User: The target is a type 1 fimbrial protein from Buttiauxella: MKCFKLKLVAAALALGGMVSAANAADGSVHFTGEITETACNVTNGAGKIIPVALGKVAKTSLATVAAKSSSVPFTIDLDNCPDTNANIRFSGTADSVDKTLLAIDSTSVASGVAIEIDSDTGQKIAMYAPSTDFKLAPGKNKLKYQASYVATNSAVTAGSVVATSQFTIIYN

The starting minibinder is: SDFISFKEDGDDYLILFWKSQDDKYIYVLFLYNNKLVGEKKISIEKYKEIKKNKDYEEFKEIFKKIIEENQ

Structure prediction before any mutation:
């Protein structure tokens, strides 16, 4: 019959005797924000990729810097939108000559062109800049835009064009 | 539309001055390695003064501060 008496009550390791001084702060930072209930879903793309076919344009129509092709309309179709105001930004690689424009991808064969993105009324939406605000209706919305080629060089060269822009909807 | 670009330690620094679509403001957009890291709005009058005086050092200092705060 073995009796063990353990005298050692929990030796609280008070190695944390370094309590911080009570004067903790030189000031305060105030954070505000909102977690929203919903964001729109993009409905008109495969895997959220919306294809836009700009078509064929003769280089002779792009013979001077800032010459612009006919615009091609496109939409961003949304569902499950909140009832709020919003704006949009387009991002990606800005053109090296005119940084308001979307650069064509390095896999493009053409040179001396970039892509302009406009509102459906023809107002330029510069890369990275927020658009003017628009109203989202609850549920389904269709955002309308247009795109065109712009000459960034007087010596545009013929070939294929590929460009990619990201977009972000900012809810107010 | 106007911009300032420079390289430092292999990094690309870009400051864009974009007039707003409603013609009320100039957006000052700060891009670090092609990513938007900060923005400000300034009046068109302030922007005209900056261009006239070629006084872009204020915005380079703002950019440096944004980078320090984001690291």
């Amino acid at each position: 019959m073995k009796c063990f008496k353990l005298k050692l009550v929990a030796a609280a390791l008070a190695l944390g005797g370094m309590v911080s001084a009570a004067n903790a702060a030189d000031g305060s930072v105030h954070f505000t924000g909102e977690i929203t209930e919903t964001a729109c879903n993009v409905t008109n793309g495969a895997g959220k990729i919306i294809p836009v076919a700009l078509g064929k344009v003769a280089k002779t129509s792009l013979a001077t810097v800032a010459a612009k092709s006919s615009s091609v309309p496109f939409t961003i179709d949304l569902d499950n939108c909140p009832d709020t105001n919003a704006n949009i930004r387009f991002s990606g690689t800005a053109d090296s000559v005119d940084k308001t424009l979307l650069a064509i991808d390095s896999t493009s064969v053409a040179s001396g062109v970039a892509i302009e993105i406009d509102s459906d009324t023809g107002q330029k939406i510069a890369m990275y800049a927020p658009s003017t605000d628009f109203k989202l209706a609850p549920g389904k919305n269709k955002l309308k835009y247009q795109a065109s080629y712009v000459a960034t060089n007087s010596a545009v060269t013929a070939g294929s064009v590929v460009a990619t822009s990201q977009f972000t909807i900012i809810y107010n | 539309s106007d911009f300032i670009s420079f390289k430092e330690d292999g990094d690309d620094y870009l400051i864009l001055f974009w007039k707003s679509q409603d013609d009320k403001y100039i957006y000052v957009l700060f891009l670090y390695n092609n990513k938007l890291v900060g923005e400000k709005k300034i009046s068109i009058e302030k922007y005209k003064e900056i261009k006239k005086n070629k006084d872009y050092e204020e915005f380079k200092e703002i950019f440096k501060k944004i980078i320090e705060e984001n690291q």

Which site are we considering?

Advisor: The target's strand residue Arg89 and two loop stretches, Gly92 to Thr100 and Ala126 to Asp133. All structures and outcomes here are computed predictions, not measurements. The starting binder, our current lead, has no reliably modelled position on the target.

User: In the binder, what's the effect of Phe3 to Gln, Leu16 to Met and Tyr27 to Phe?

Advisor: Negative, as predicted. The swaps sit on strands one, two and three respectively. Neither design docks convincingly, so contacts cannot explain the drop.

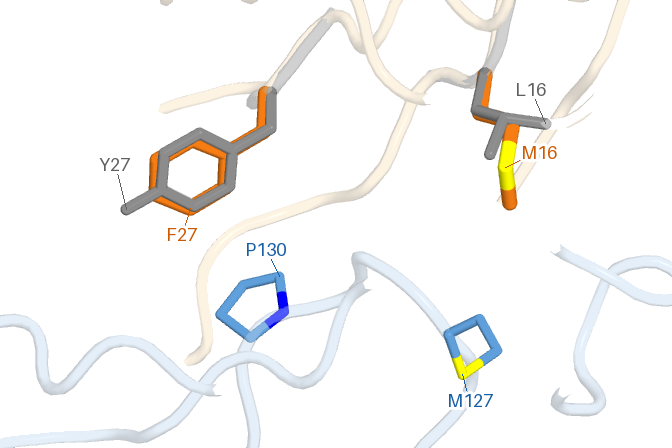
Tyr27 to Phe and Leu16 to Met near target Met127 and Pro130, overlaid on the mutant's pose, with old side chains gray, new ones orange and target residues blue. Dashes in these pictures mark polar contacts in a single prediction; only those that persist from model to model count as bonds in the text.

User: Is Leu29 to Phe bad news for binding?

Advisor: Yes, the prediction worsens. Strand three gains an aromatic ring, but the pose stays too uncertain to say why that hurts.

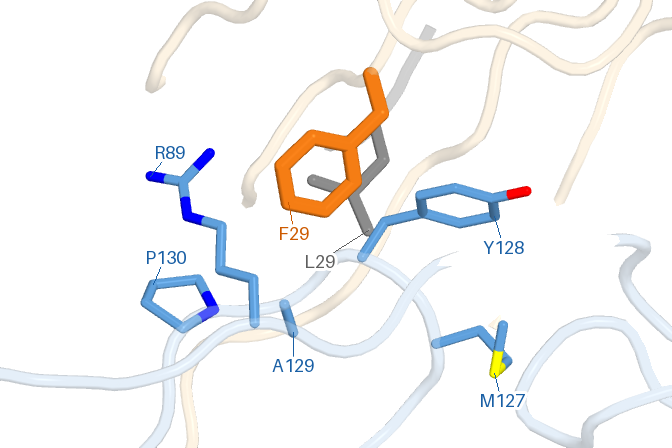
Leu29 to Phe near target Tyr128 and Ala129.

User: Should I prioritize Gln21 to Tyr?

Advisor: No, predicted binding falls. This loop position trades an amide for a bulkier ring, with no dependable contacts either way.

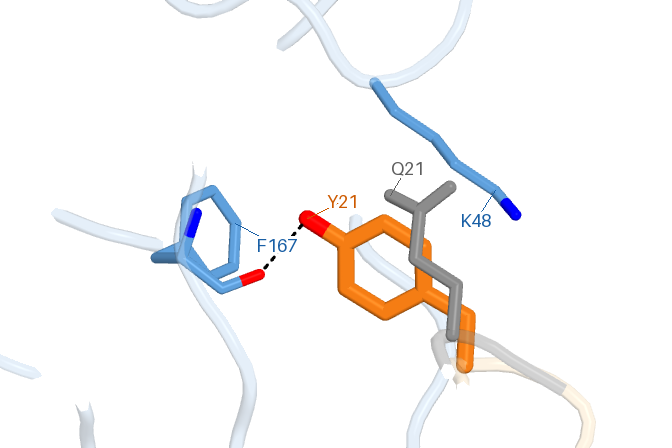
Gln21 to Tyr near target Lys48 and Phe167, overlaid on the mutant's pose.

User: Do Tyr27 to Phe and Leu29 to Met disrupt association?

Advisor: Yes, in the model. Strand three loses a hydroxyl and gains a more flexible side chain, and the binder remains unplaced.

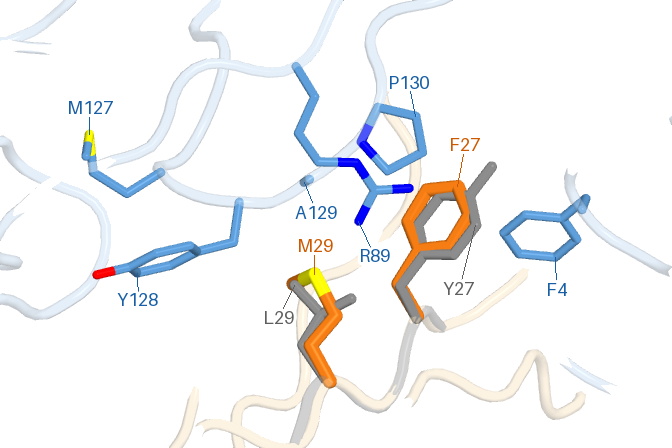
Leu29 to Met and Tyr27 to Phe near target Tyr128 and Pro130, overlaid on the mutant's pose.

User: Would Ser1 to Leu, Phe3 to Gln, Asp22 to Thr and Glu39 to Tyr be worth keeping?

Advisor: No, computed binding declines. These swaps span two loops and strands one and four, removing two negative charges. No trustworthy pose shows which matters.

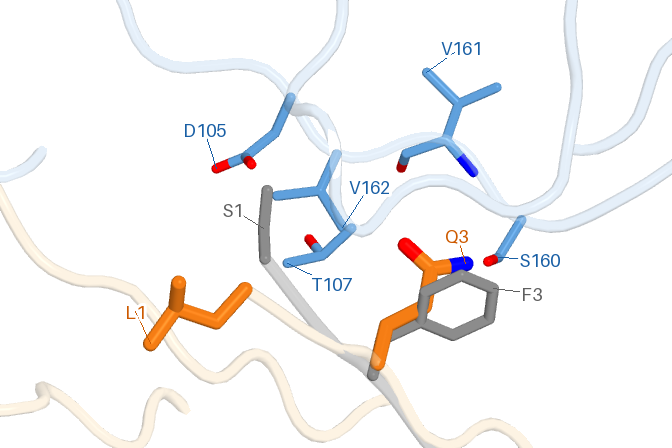
Phe3 to Gln and Ser1 to Leu near target Asp105 and Val161, overlaid on the mutant's pose.

User: Do Trp18 to Tyr and Glu39 to Thr give better affinity than the current lead?

Advisor: No, poorer predicted affinity. Strand two gets a smaller ring and strand four loses a charge, again without a credible interface.

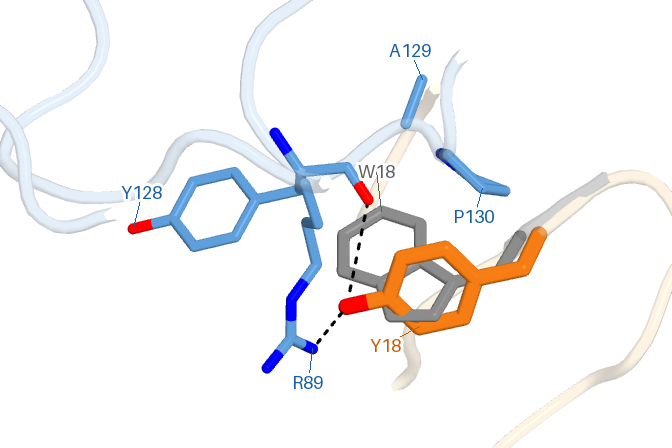
Trp18 to Tyr near target Ala129 and Pro130, overlaid on the mutant's pose.

User: What does Leu14 to Ser do to binding?

Advisor: Its predicted effect is about neutral. A small polar residue on strand two leaves the docking unresolved, and the lead stays.

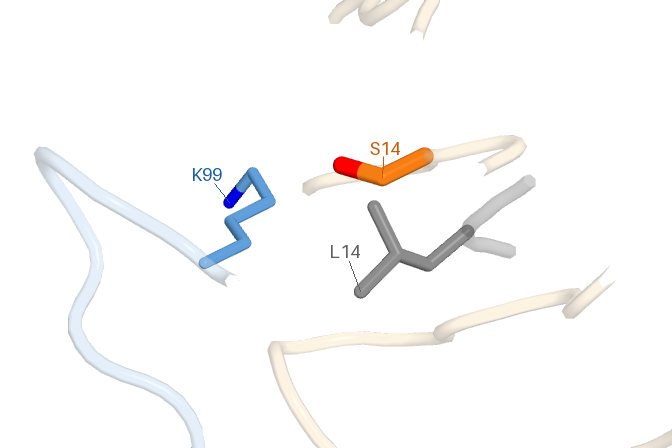
Leu14 to Ser near target Lys99.

User: Are Ser1 to Arg, Leu16 to Gly, Gln21 to Glu and Glu39 to Asp bad news?

Advisor: Yes, modelled binding weakens. Glycine often destabilizes strands and might do so in strand two, but four swaps and an uncertain pose leave the cause open.

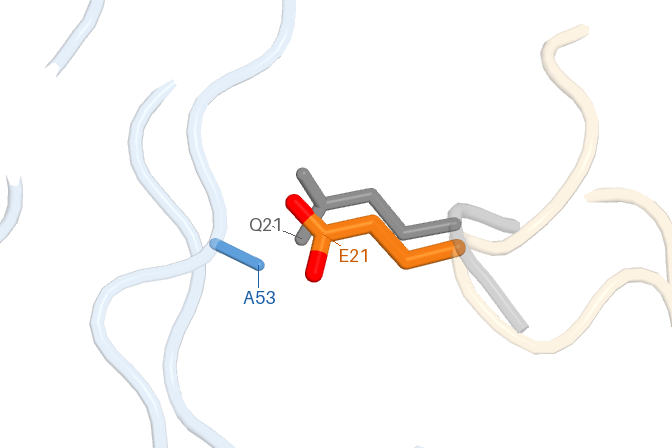
Gln21 to Glu near target Ala53, overlaid on the mutant's pose.

User: Does Leu31 to Met deserve priority?

Advisor: No, expected binding falls. Strand three stays hydrophobic here but loses leucine's branched shape. There are no reliable contacts to compare.

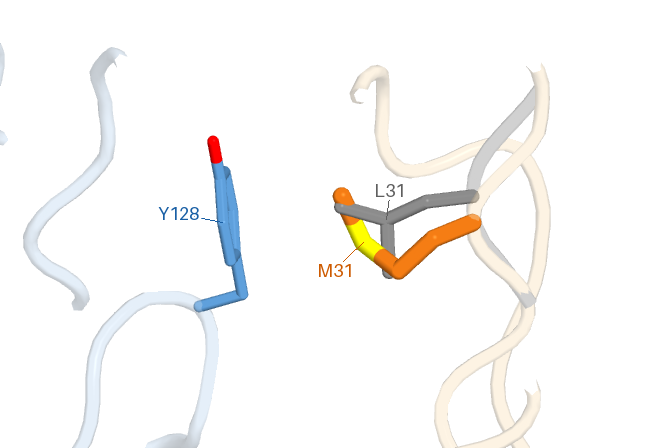
Leu31 to Met near target Tyr128.

User: Does Leu14 to Ala disrupt association?

Advisor: No, it is predicted to promote it, making this mutant the current lead. The binder now has a credible pose, with Ala14 against target Lys99. Perhaps leucine crowds that lysine. Since serine brings no gain, being nonpolar may matter as well as being small.

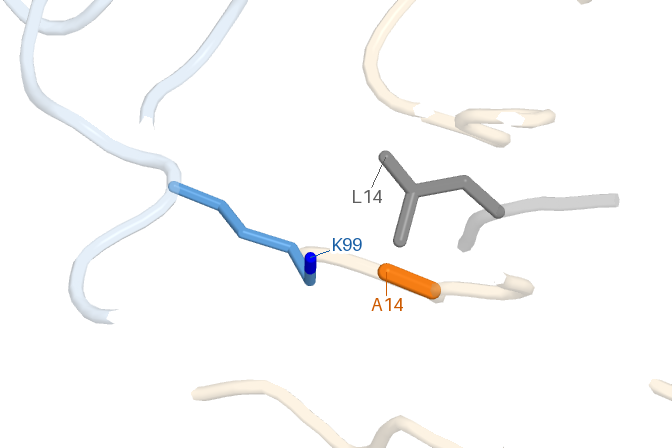
Leu14 to Ala beside target Lys99.

User: Would I want to keep Leu31 to Gln and Glu39 to Arg?

Advisor: No, predicted binding declines. In the lead, Leu31 rests on target Lys99 and Glu39 forms a salt bridge with target Arg89. The mutant no longer docks reliably. A polar amide may spoil the packing, or the two arginines may repel each other.

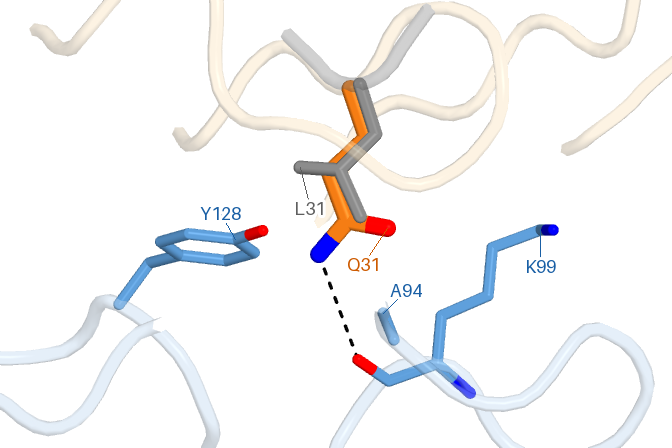
Leu31 to Gln near target Ala94, Lys99 and Tyr128.

User: Do Trp18 to His and Gln21 to Glu beat the current lead on affinity?

Advisor: Yes, predicted affinity is far better, and both carry forward. Trp18 lies against target Ala126 and Ala129, whereas His18 meets Ala129 and Pro130 and hydrogen-bonds to the Pro130 backbone. Glu21 keeps glutamine's contact with target Thr132 but trades a hydrogen bond to Gln123 for one to the Asp133 backbone, despite that residue's like charge. The pair may fit this loop more closely, though neither swap can be credited alone.

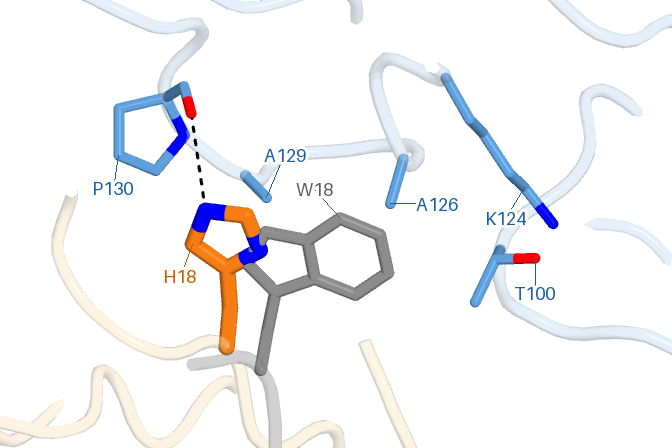
Trp18 to His near target Ala126, Ala129 and Pro130.

User: What's the effect of Lys35 to Glu with Lys40 to Met?

Advisor: Strongly negative in the prediction. Both lie on strand four, where Lys35 leans on target Gly92 and Thr93 and Lys40 has no lasting target contact. The mutant's placement becomes uncertain.

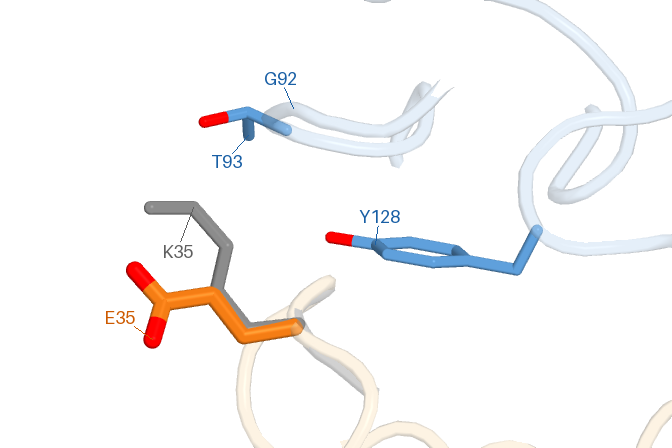
Lys35 to Glu near target Gly92 and Thr93, overlaid on the lead's pose.

User: Is Lys35 to Glu with Ile62 to Lys bad news?

Advisor: Yes, predicted binding drops sharply and the pose is lost. Ile62, on helix two, makes no consistent target contact, though a charge there could disturb the fold. The shared Glu35 is the likelier cause, perhaps because a shorter, acidic side chain fits poorly against target Gly92 and Thr93, but it never appears alone.

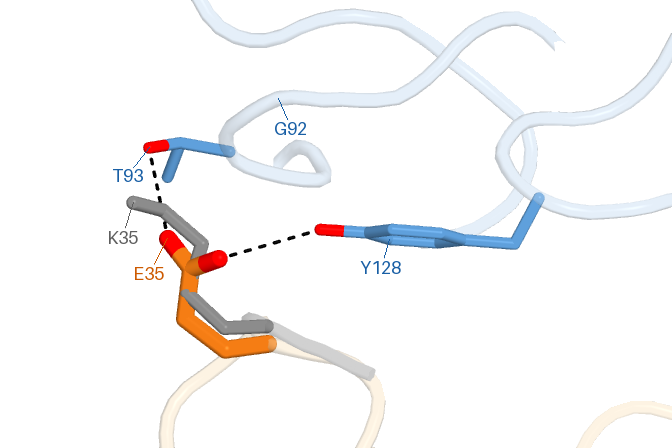
Lys35 to Glu near target Gly92, Thr93 and Tyr128.

User: Should I prioritize Ile4 to Val, Leu29 to Phe and Phe63 to Leu?

Advisor: Yes, computed binding rises, and all three join the lead. Phe29 covers target Tyr128 and Ala129, as leucine does. Positions 4, on strand one, and 63, on helix two, have no steady target contact before or after.

Elsewhere, binder Leu16 gains packing against target Tyr128. Binder Asn34 gains a backbone hydrogen bond to Tyr128 and now rests on target Ser96 instead of hydrogen-bonding to it, while His18 loses its contacts with Pro130. The binder may be settling around Tyr128. Since Phe29 alone hurts the starting design, either its value depends on context or the other swaps supply the gain.

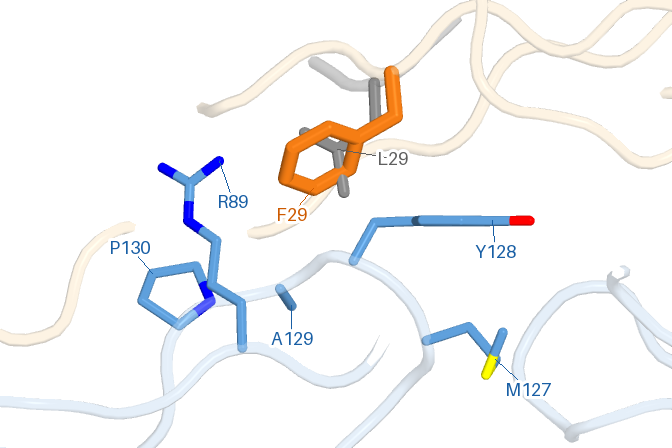
Leu29 to Phe near target Met127, Tyr128 and Ala129.

User: Do Glu21 to Lys, Leu31 to Phe and Leu36 to Phe disrupt association?

Advisor: Yes, severely in the model. In the lead, Glu21 meets target Thr132 and Asp133, Leu31 meets Lys99 and Tyr128, and Leu36, on strand four, meets Tyr128. The mutant has no dependable pose. Two added rings may crowd Tyr128, or Lys21 may forfeit the backbone hydrogen bond, even though its charge complements Asp133.

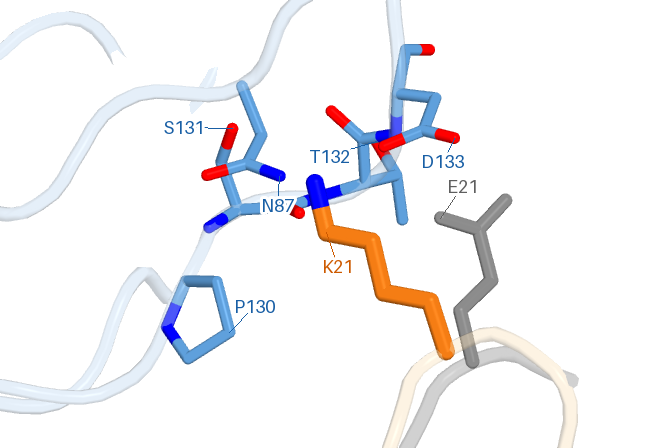
Glu21 to Lys near target Thr132 and Asp133, overlaid on the lead's pose.

User: Would Ser5 to Asp, Lys48 to Glu, Phe59 to Leu and Glu61 to Lys be worth keeping?

Advisor: Yes, predicted binding improves, and all four are kept. Ser5, on strand one, only grazes target Lys99, whereas Asp5 packs against it and forms a salt bridge. That plausibly explains the gain, although the other three, on helices without persistent target contacts, could help indirectly.

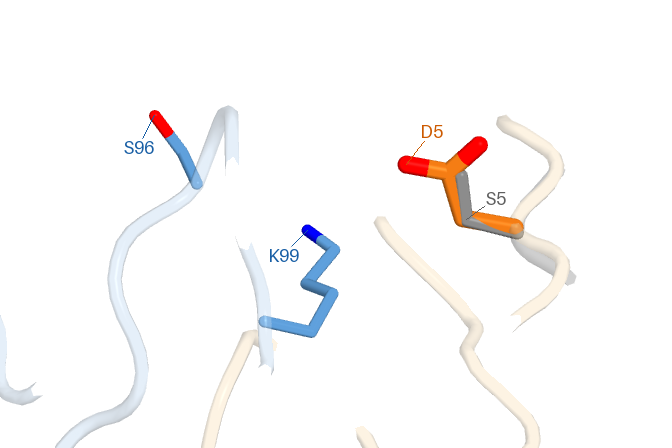
Ser5 to Asp near target Ser96 and Lys99.

User: Which design is best overall?

Advisor: That last mutant, which has a confidently modelled interface and is predicted to bind far better than the start: SDFVDFKEDGDDYAILFHKSEDDKYIYVFFLYNNKLVGEKKISIEKYEEIKKNKDYEELKKILKKIIEENQ

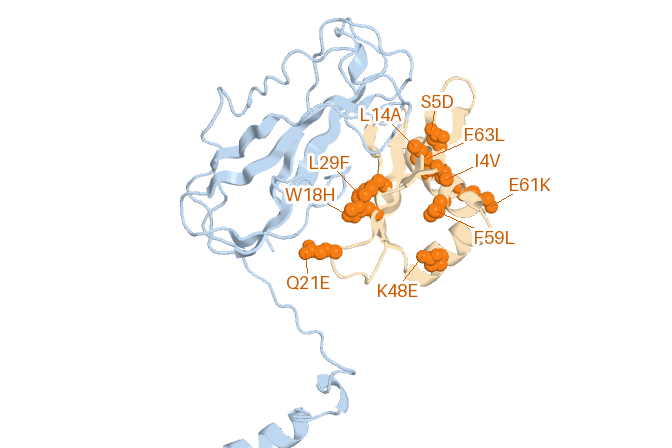
The final complex, with the target pale blue, the binder pale orange and side chains differing from the start as orange spheres.

User: What does this target want from a binder?

Advisor: The predictions favor a sheet that grips target Lys99 and Tyr128. Around Lys99, they favor a small nonpolar Ala14, packing from Phe3, and salt bridges from Asp5 and Asp12. Against Tyr128, they favor hydrophobic Leu16, Phe29, Leu31 and Leu36, with Leu16 and Leu31 also reaching Lys99.

Along the rest of that target loop, binder His18 and Tyr27 put rings against Ala129 and Pro130 respectively, and Glu21 hydrogen-bonds to the Asp133 backbone. Polar binder residues complete the interface: Asn34 hydrogen-bonds to target Ala94, Lys99 and Tyr128, Lys35 hydrogen-bonds to Thr93, and acidic Glu39 pairs with Arg89.

The predictions disfavor leucine at binder position 14, replacing Leu31, added bulk at 36, and charge reversals at 21, 35 or 39, though most of those warnings come from combined swaps.